Engineer: The target is a DUF6916 domain-containing protein from Maricaulis.

Target sequence: MKKTDQLTAQDFQALVGATFQLAHKPVSLDSVDIREAPTPEHRAPASITFVADEEIDVDHGTHLLSHPELGDHLLHIHRVNGGDKPTYELIIG

Starting minibinder: MSEKEFEERKREVYRNFSELLNRFFDGEISKEEFKRLFEEIINEFMEIMEELNEEQRKIAIDVILALYFAFEKHRNAR

Computed backbone of the complex, before any changes:
């Protein structure tokens, strides 16, 4: 299992469509948007989007994100506008 | 800078971005205000650069690049 600061956008790309737990509630990994890093020394910027069936209380702060393949991580995840369902974004930087 | 303080500053910039983003989505601020306030958040975060060691500066640049990517994504999505 990687440490939280070692997670990459590619780790999430492999899991698009999978169910994660966000603050102990289920969410589906909907998409991974990646921009090319300006140099090899920097991480590629990414925006990772999760969709839920019900609202999850992710006040402005860090929240537990879990998946069997990646483990448990405290990450800043915030609500964004999505379609008809509650949608949450994790920024990788 | 200490690791504890650096982690707190990273959490703070992400929190400020999240709060600003929600104000934009709620219609409380215009695209122009969203951009101006976002740049203020970035400029405030950049003030710590001279207090960071080499590894921390690399990470801080990654954070800034990711925030700009998310900002552009959401600004254009309207």

Analyst: Every structure and outcome here is computed, and no affinity is measured.

Engineer: What do R15S and E19H do? In binder helix 1, Arg15 and Glu19 both rest against the target's His60.

Analyst: Predicted affinity is about level, so the starting design remains the running best. Ser15 only grazes target His60 and His76, while His19 hydrogen-bonds to His60. The loss and gain may offset each other.

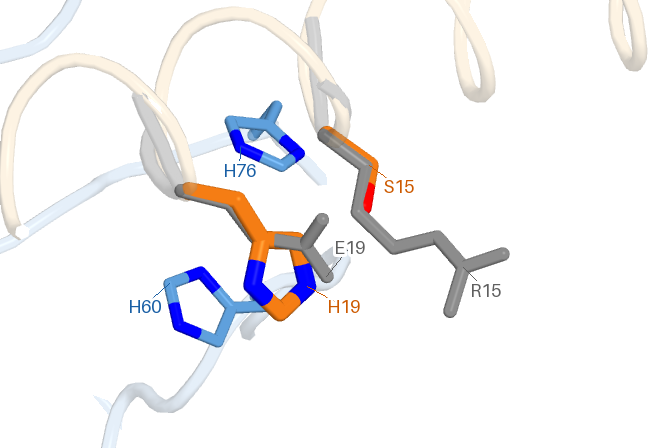
R15S and E19H near target His60 and His76, with old side chains gray, new ones orange and target residues blue. Dashes in these pictures mark polar contacts in a single prediction; only those that persist from model to model count as bonds in the text.

Engineer: How about E19N, L21T, F25K and K73H? On the target, Glu19 meets His60, Leu21 skims His78 to Val80 and Glu89, and Phe25 covers Val80 and Asn81. Lys73, in binder helix 3, forms a salt bridge with target Asp33 and a hydrogen bond to Ser47.

Analyst: Predicted affinity falls sharply, and the mutant cannot be placed reliably. Histidine is shorter than lysine and mostly neutral, so it may forfeit the salt bridge, but any of these mutations could contribute.

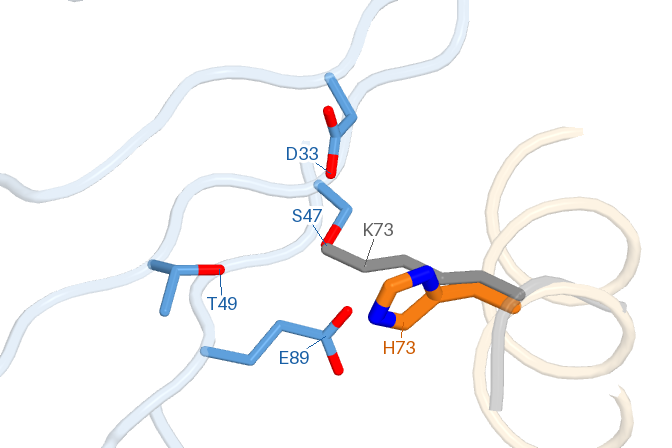
K73H overlaid on the earlier pose, beside target Asp33, Ser47 and Glu89.

Engineer: And S18T with L65H? Ser18 hydrogen-bonds to target His60 and touches His78, while Leu65 leans on target Pro38.

Analyst: The predicted effect is strongly negative. His65 still reaches Pro38, but Thr18 keeps only His78. Threonine's extra methyl may fit poorly between the histidines, though the mutations are not separated.

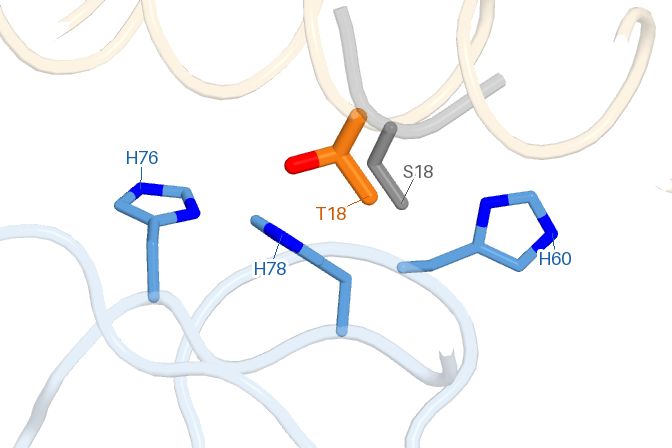
S18T among target His60, His76 and His78.

Engineer: What happens with F25M and L67G? Phe25 lies against target Val80 and Asn81, and Leu67 brushes target Ile91.

Analyst: Predicted affinity decreases. Met25 keeps both neighbours, Gly67 has no lasting contact, and binder Ser18 switches its hydrogen bond from target His60 to His78. Replacing leucine with glycine may loosen helix 3.

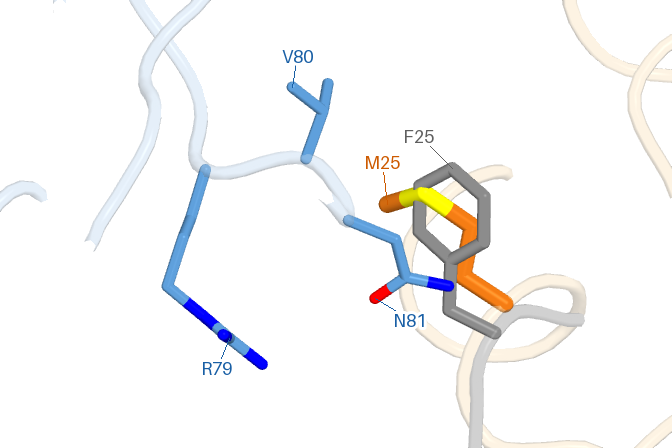
F25M beside target Arg79, Val80 and Asn81.

Engineer: Take E19A and K58F. Glu19 touches target His60, and Lys58 hydrogen-bonds to the backbone of target Glu41.

Analyst: Here predicted affinity falls. Ala19 still meets His60, and Phe58 lies against target Glu41 and His42 without the hydrogen bond. Binder Ser18 also trades His60 for target His76 and His78. A bulky ring may suit this polar loop poorly.

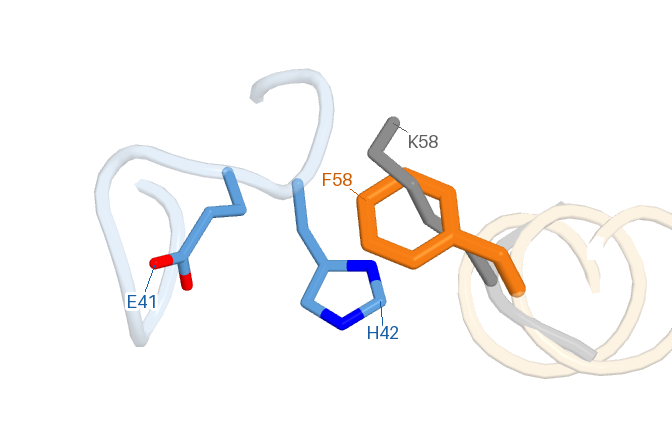
K58F next to target Glu41 and His42.

Engineer: What about E19D and F69A? Glu19 borders target His60, while Phe69 spreads across target Asp33 to Arg35 and Pro45 to Ser47.

Analyst: There is a large fall in predicted affinity. Asp19 hydrogen-bonds to His60, but Ala69 reaches only Pro45, and binder Lys73 loses its salt bridge to Asp33. A methyl group probably cannot fill the space the ring leaves.

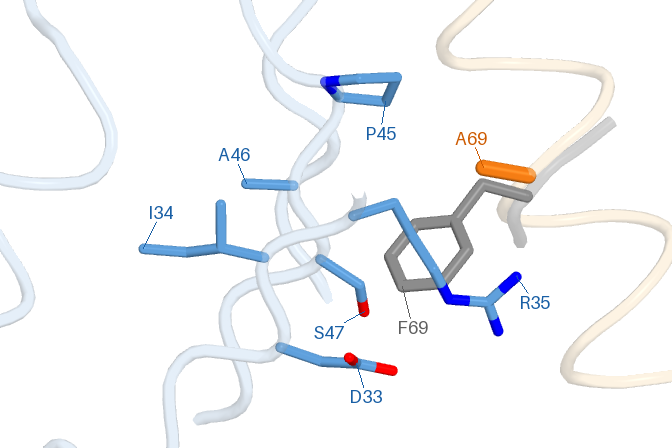
F69A facing target Asp33 to Arg35 and Pro45 to Ser47.

Engineer: How do F25Q and I59E fare? Phe25 sits on target Val80 and Asn81, and Ile59, in helix 3, has no stable target contact.

Analyst: Predicted affinity rises, making this mutant the running best. Gln25 keeps both contacts and adds hydrogen bonds with Asn81, including one to its backbone. Glu59 makes no steady contact. The amide plausibly suits this loop, though either mutation could be responsible.

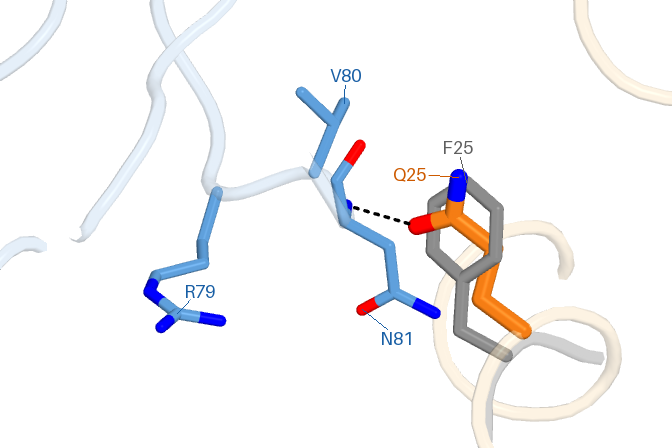
F25Q beside target Arg79, Val80 and Asn81.

Engineer: Consider R11K, L21R, K58A and A70R. On the target, Arg11 grazes Thr62, Leu21 skims His78, Val80 and Glu89, Lys58 meets His42, and Ala70 sits against Ile91.

Analyst: The predicted effect is heavily negative, with no dependable binding arrangement. Long, charged arginines may be hard to accommodate in place of nonpolar Leu21 and Ala70, but the cause is unresolved.

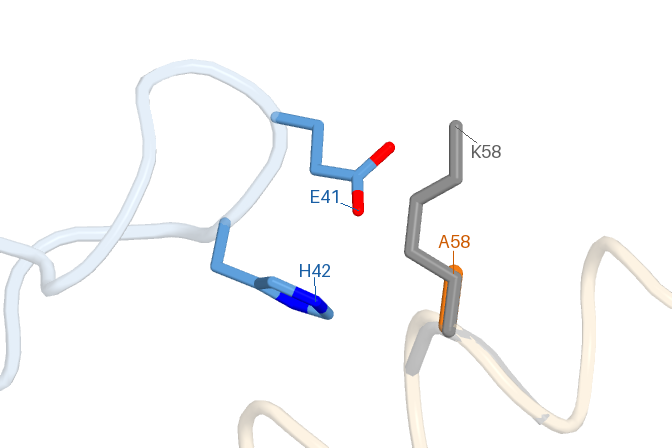
K58A superimposed on the earlier pose, near target Glu41 and His42.

Engineer: What do R11S and N22F give? Arg11 only brushes target Thr62. Asn22 touches target His60 and hydrogen-bonds to the backbone of Arg79.

Analyst: Predicted affinity increases, and both mutations join the running best. Ser11 gains a hydrogen bond to target His76, while Phe22 keeps His60 but gives up the Arg79 bond. A short hydroxyl side chain may suit position 11 better, although Phe22 could also contribute.

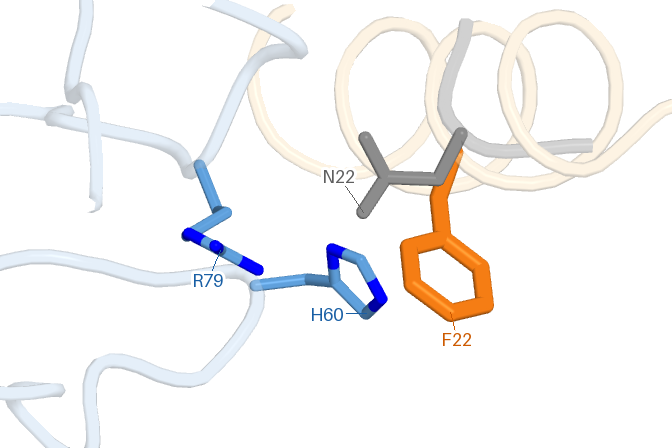
N22F near target His60 and Arg79.

Engineer: Suppose we make Y14T, A66M, A70M and K73S. On the target, Tyr14 covers His76 and Ile91, Ala66 skims Pro45 and Ile91 to Gly93, Ala70 meets Ile91, and Lys73 bonds with Asp33 and Ser47.

Analyst: Predicted affinity falls steeply, and the mutant's position is uncertain. It sheds a ring and a positive charge while putting methionines where only alanines sat. Lost contacts and crowding are both plausible.

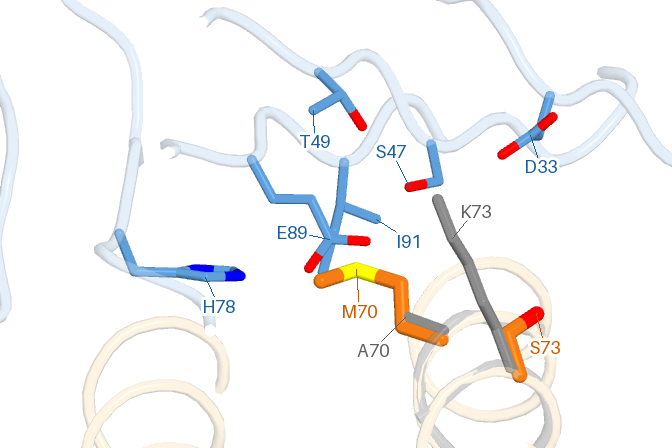
K73S and A70M laid onto the earlier pose, near target Asp33, Ser47 and Ile91.

Engineer: And I61T with D62N? Ile61 rests on target His42. Asp62 hydrogen-bonds to His42 and the target's Arg43 backbone, and touches Gly93.

Analyst: A large decrease in predicted affinity follows. Thr61 still meets His42, but Asn62 touches His42 and Gly93 without those hydrogen bonds. Binder Lys58 leaves His42 too. The hold on this loop seems weaker, despite a new salt bridge from binder Glu59 to Arg43.

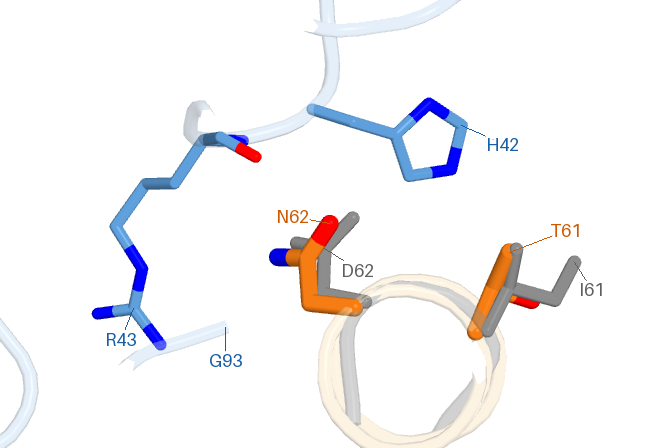
D62N and I61T beside target His42, Arg43 and Gly93.

Engineer: What about S18Q and L21I? Ser18 hydrogen-bonds to target His60 and touches His78, and Leu21 lightly meets target His78, Val80 and Glu89.

Analyst: Predicted affinity decreases greatly. Gln18 hydrogen-bonds to His78 and the target's Gly61 backbone instead, while Ile21 loses steady contact. The new bonds do not rescue it. Position 18 may need a small residue, or branched isoleucine may disturb the helix.

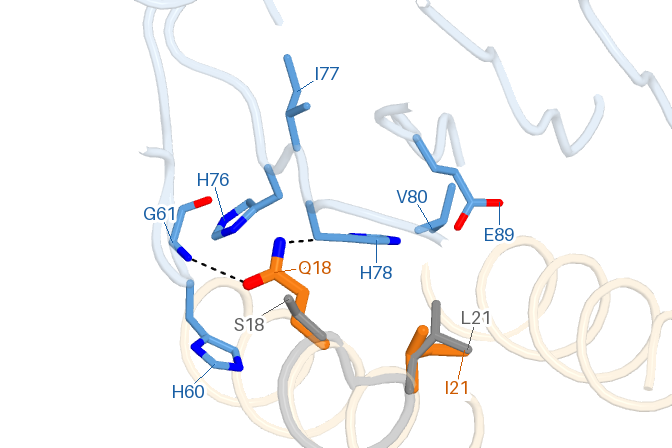
S18Q and L21I near target His60, Gly61, His78 and Val80.

Engineer: How do E72Y and K73R compare? Glu72 forms a salt bridge with target Arg35, and Lys73 bonds with target Asp33 and Ser47.

Analyst: The predicted effect is negative. Arg73 keeps both partners and adds a salt bridge to target Glu89, but Tyr72 loses Arg35, and binder Phe69 slips off target Ile34. Those losses may outweigh the added charge pair.

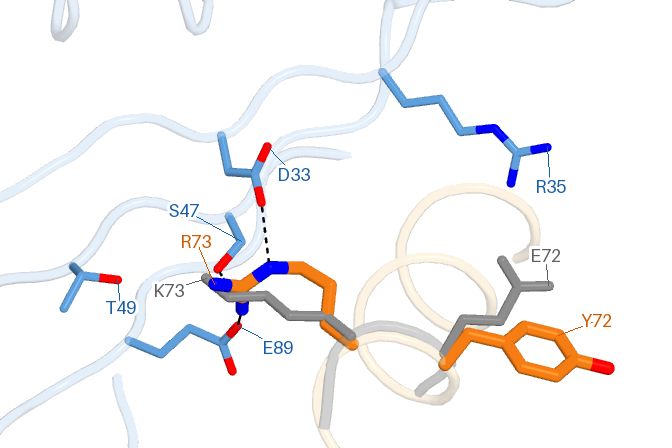
K73R and E72Y near target Asp33, Arg35, Ser47 and Glu89.

Engineer: Take E19I and A66G. Glu19 lies against target His60, and Ala66 grazes target Pro45 and Ile91 to Gly93.

Analyst: Predicted affinity rises, so this becomes the running best. Both positions keep their neighbours, and binder Phe69 regains contact with target Ser47. Glycine might let helix 3 settle closer, but the contacts do little to explain the gain.

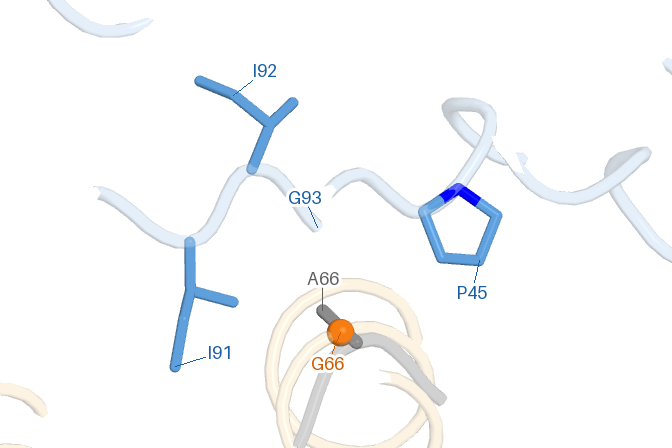
A66G opposite target Pro45, Ile91, Ile92 and Gly93.

Engineer: What comes of F69Y, A70G, E72P and K73L? On the target, Phe69 spans Asp33 to Arg35 and Pro45 to Ser47, Ala70 meets Ile91, Glu72 pairs with Arg35, and Lys73 bonds with Asp33 and Ser47.

Analyst: Predicted affinity falls a long way, and no trustworthy complex emerges. Proline and glycine probably destabilize the helix, and neither replacement at 72 or 73 can form a salt bridge. Tyr69 cannot be judged separately.

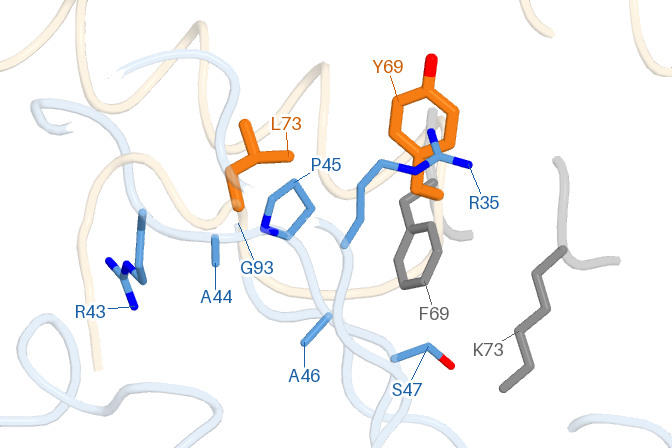
F69Y and K73L overlaid on the earlier pose, near target Arg35 and Arg43 to Ser47.

Engineer: And S11D, Y14H, K58Y and K73M? On the target, Ser11 hydrogen-bonds to His76, Tyr14 covers His76 and Ile91, Lys58 touches His42 and bonds to the Glu41 backbone, and Lys73 bonds with Asp33 and Ser47.

Analyst: Predicted affinity decreases. Asp11 keeps its hydrogen bond, but His14 no longer reaches Ile91. Tyr58 and Met73 stay beside their partners without the polar bonds. Mere contact probably cannot replace Lys73's charge pairing, though the losses are entangled.

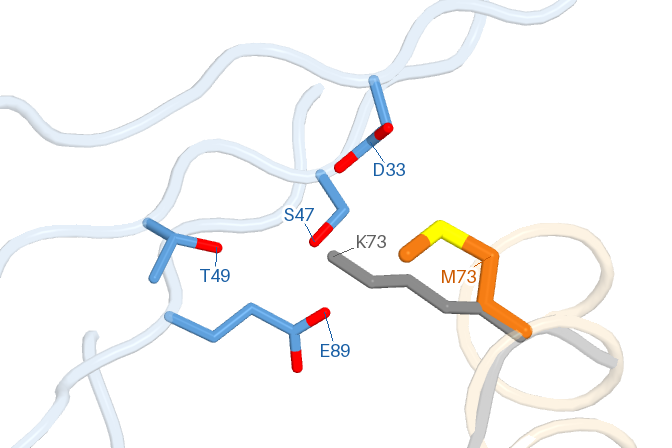
K73M beside target Asp33, Ser47 and Glu89.

Engineer: What about F17S and L21Q? Phe17 lies on target His78 and Ile91, and Leu21 brushes target His78, Val80 and Glu89.

Analyst: The predicted effect is severely negative, leaving the mutant without a reliable placement. Both mutations turn greasy side chains polar, which likely strips cover from this patch and may weaken the binder's own core.

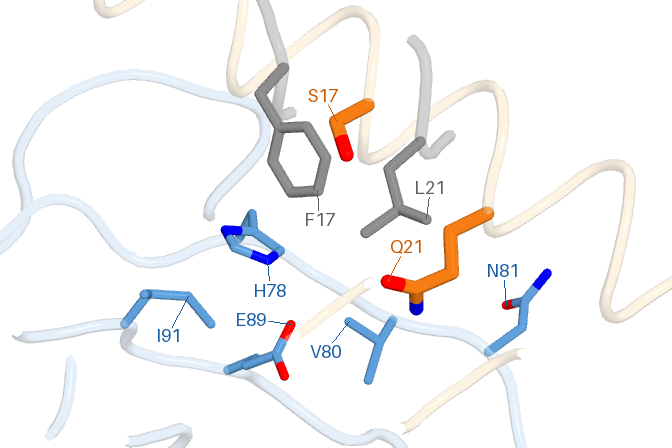
L21Q and F17S superimposed on or shown beside target His78, Val80 and Ile91.

Engineer: How do F22D, K58I, D62N and L65N fare? On the target, Phe22 touches His60, Lys58 meets Glu41 and His42, Asp62 hydrogen-bonds to His42 and the Arg43 backbone, and Leu65 leans on Pro38 and His42.

Analyst: Predicted affinity increases, and this mutant becomes the running best. Asp22 hydrogen-bonds to His60, and binder Glu59 gains a salt bridge to Arg43. Those may outweigh the faint contacts left at Ile58 and Asn65. Asn62 loses the His42 bond but keeps the backbone bond it lacks alongside I61T, so its effect appears to depend on context.

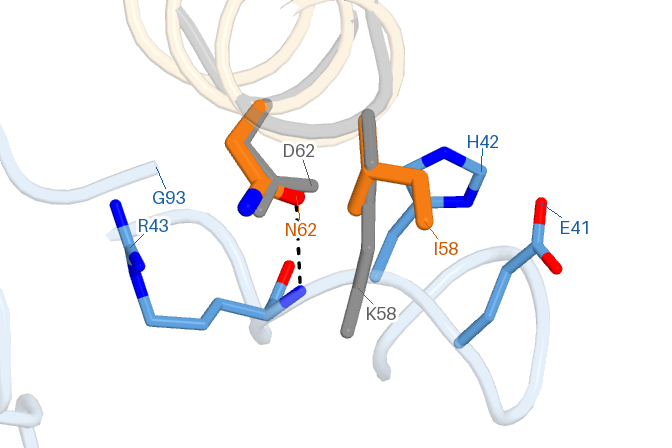
D62N and K58I beside target Glu41, His42, Arg43 and Gly93.

Engineer: Which design is best overall?

Analyst: That last mutant, with predicted affinity far above the start and a confidently modelled interface. It carries R11S, E19I, N22D, F25Q, K58I, I59E, D62N, L65N and A66G.

Final sequence: MSEKEFEERKSEVYRNFSILLDRFQDGEISKEEFKRLFEEIINEFMEIMEELNEEQRIEAINVINGLYFAFEKHRNAR

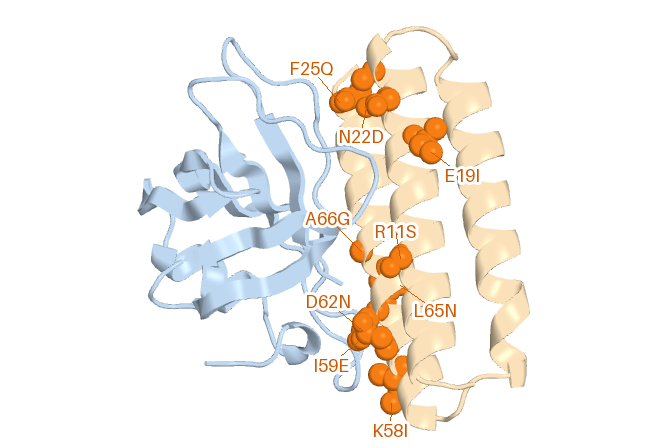
The final complex, with the target pale blue, the binder pale orange and side chains that differ from the start as orange spheres.

Engineer: So what does this target want from a binder?

Analyst: The mutations come in groups, so each preference is an inference. In binder helix 1, the predictions favor aromatic Tyr14 and Phe17 over target Ile91 and the neighbouring histidines, with leucine kept at 21. Short hydrogen-bonding residues suit the target's histidines: Ser11 at His76, and Ser18 and Asp22 at His60. Binder Gln25 suits the loop at target Asn81.

In helix 3, they favor Phe69 across the target's Asp33 to Arg35 and Pro45 to Ser47, Lys73 paired with target Asp33, and small residues at 66 and 70. Binder His74, never varied, hydrogen-bonds to target Glu89. At the target's His42 and Arg43 loop, they favor Ile61, a backbone hydrogen bond from position 62 and an acid at 59.

They disfavor shrinking the aromatics at 14, 17 and 69, enlarging 18 or 70, placing a ring at 58, and removing the charges at 72 or 73. An extra hydrogen bond or salt bridge does not by itself guarantee higher predicted affinity.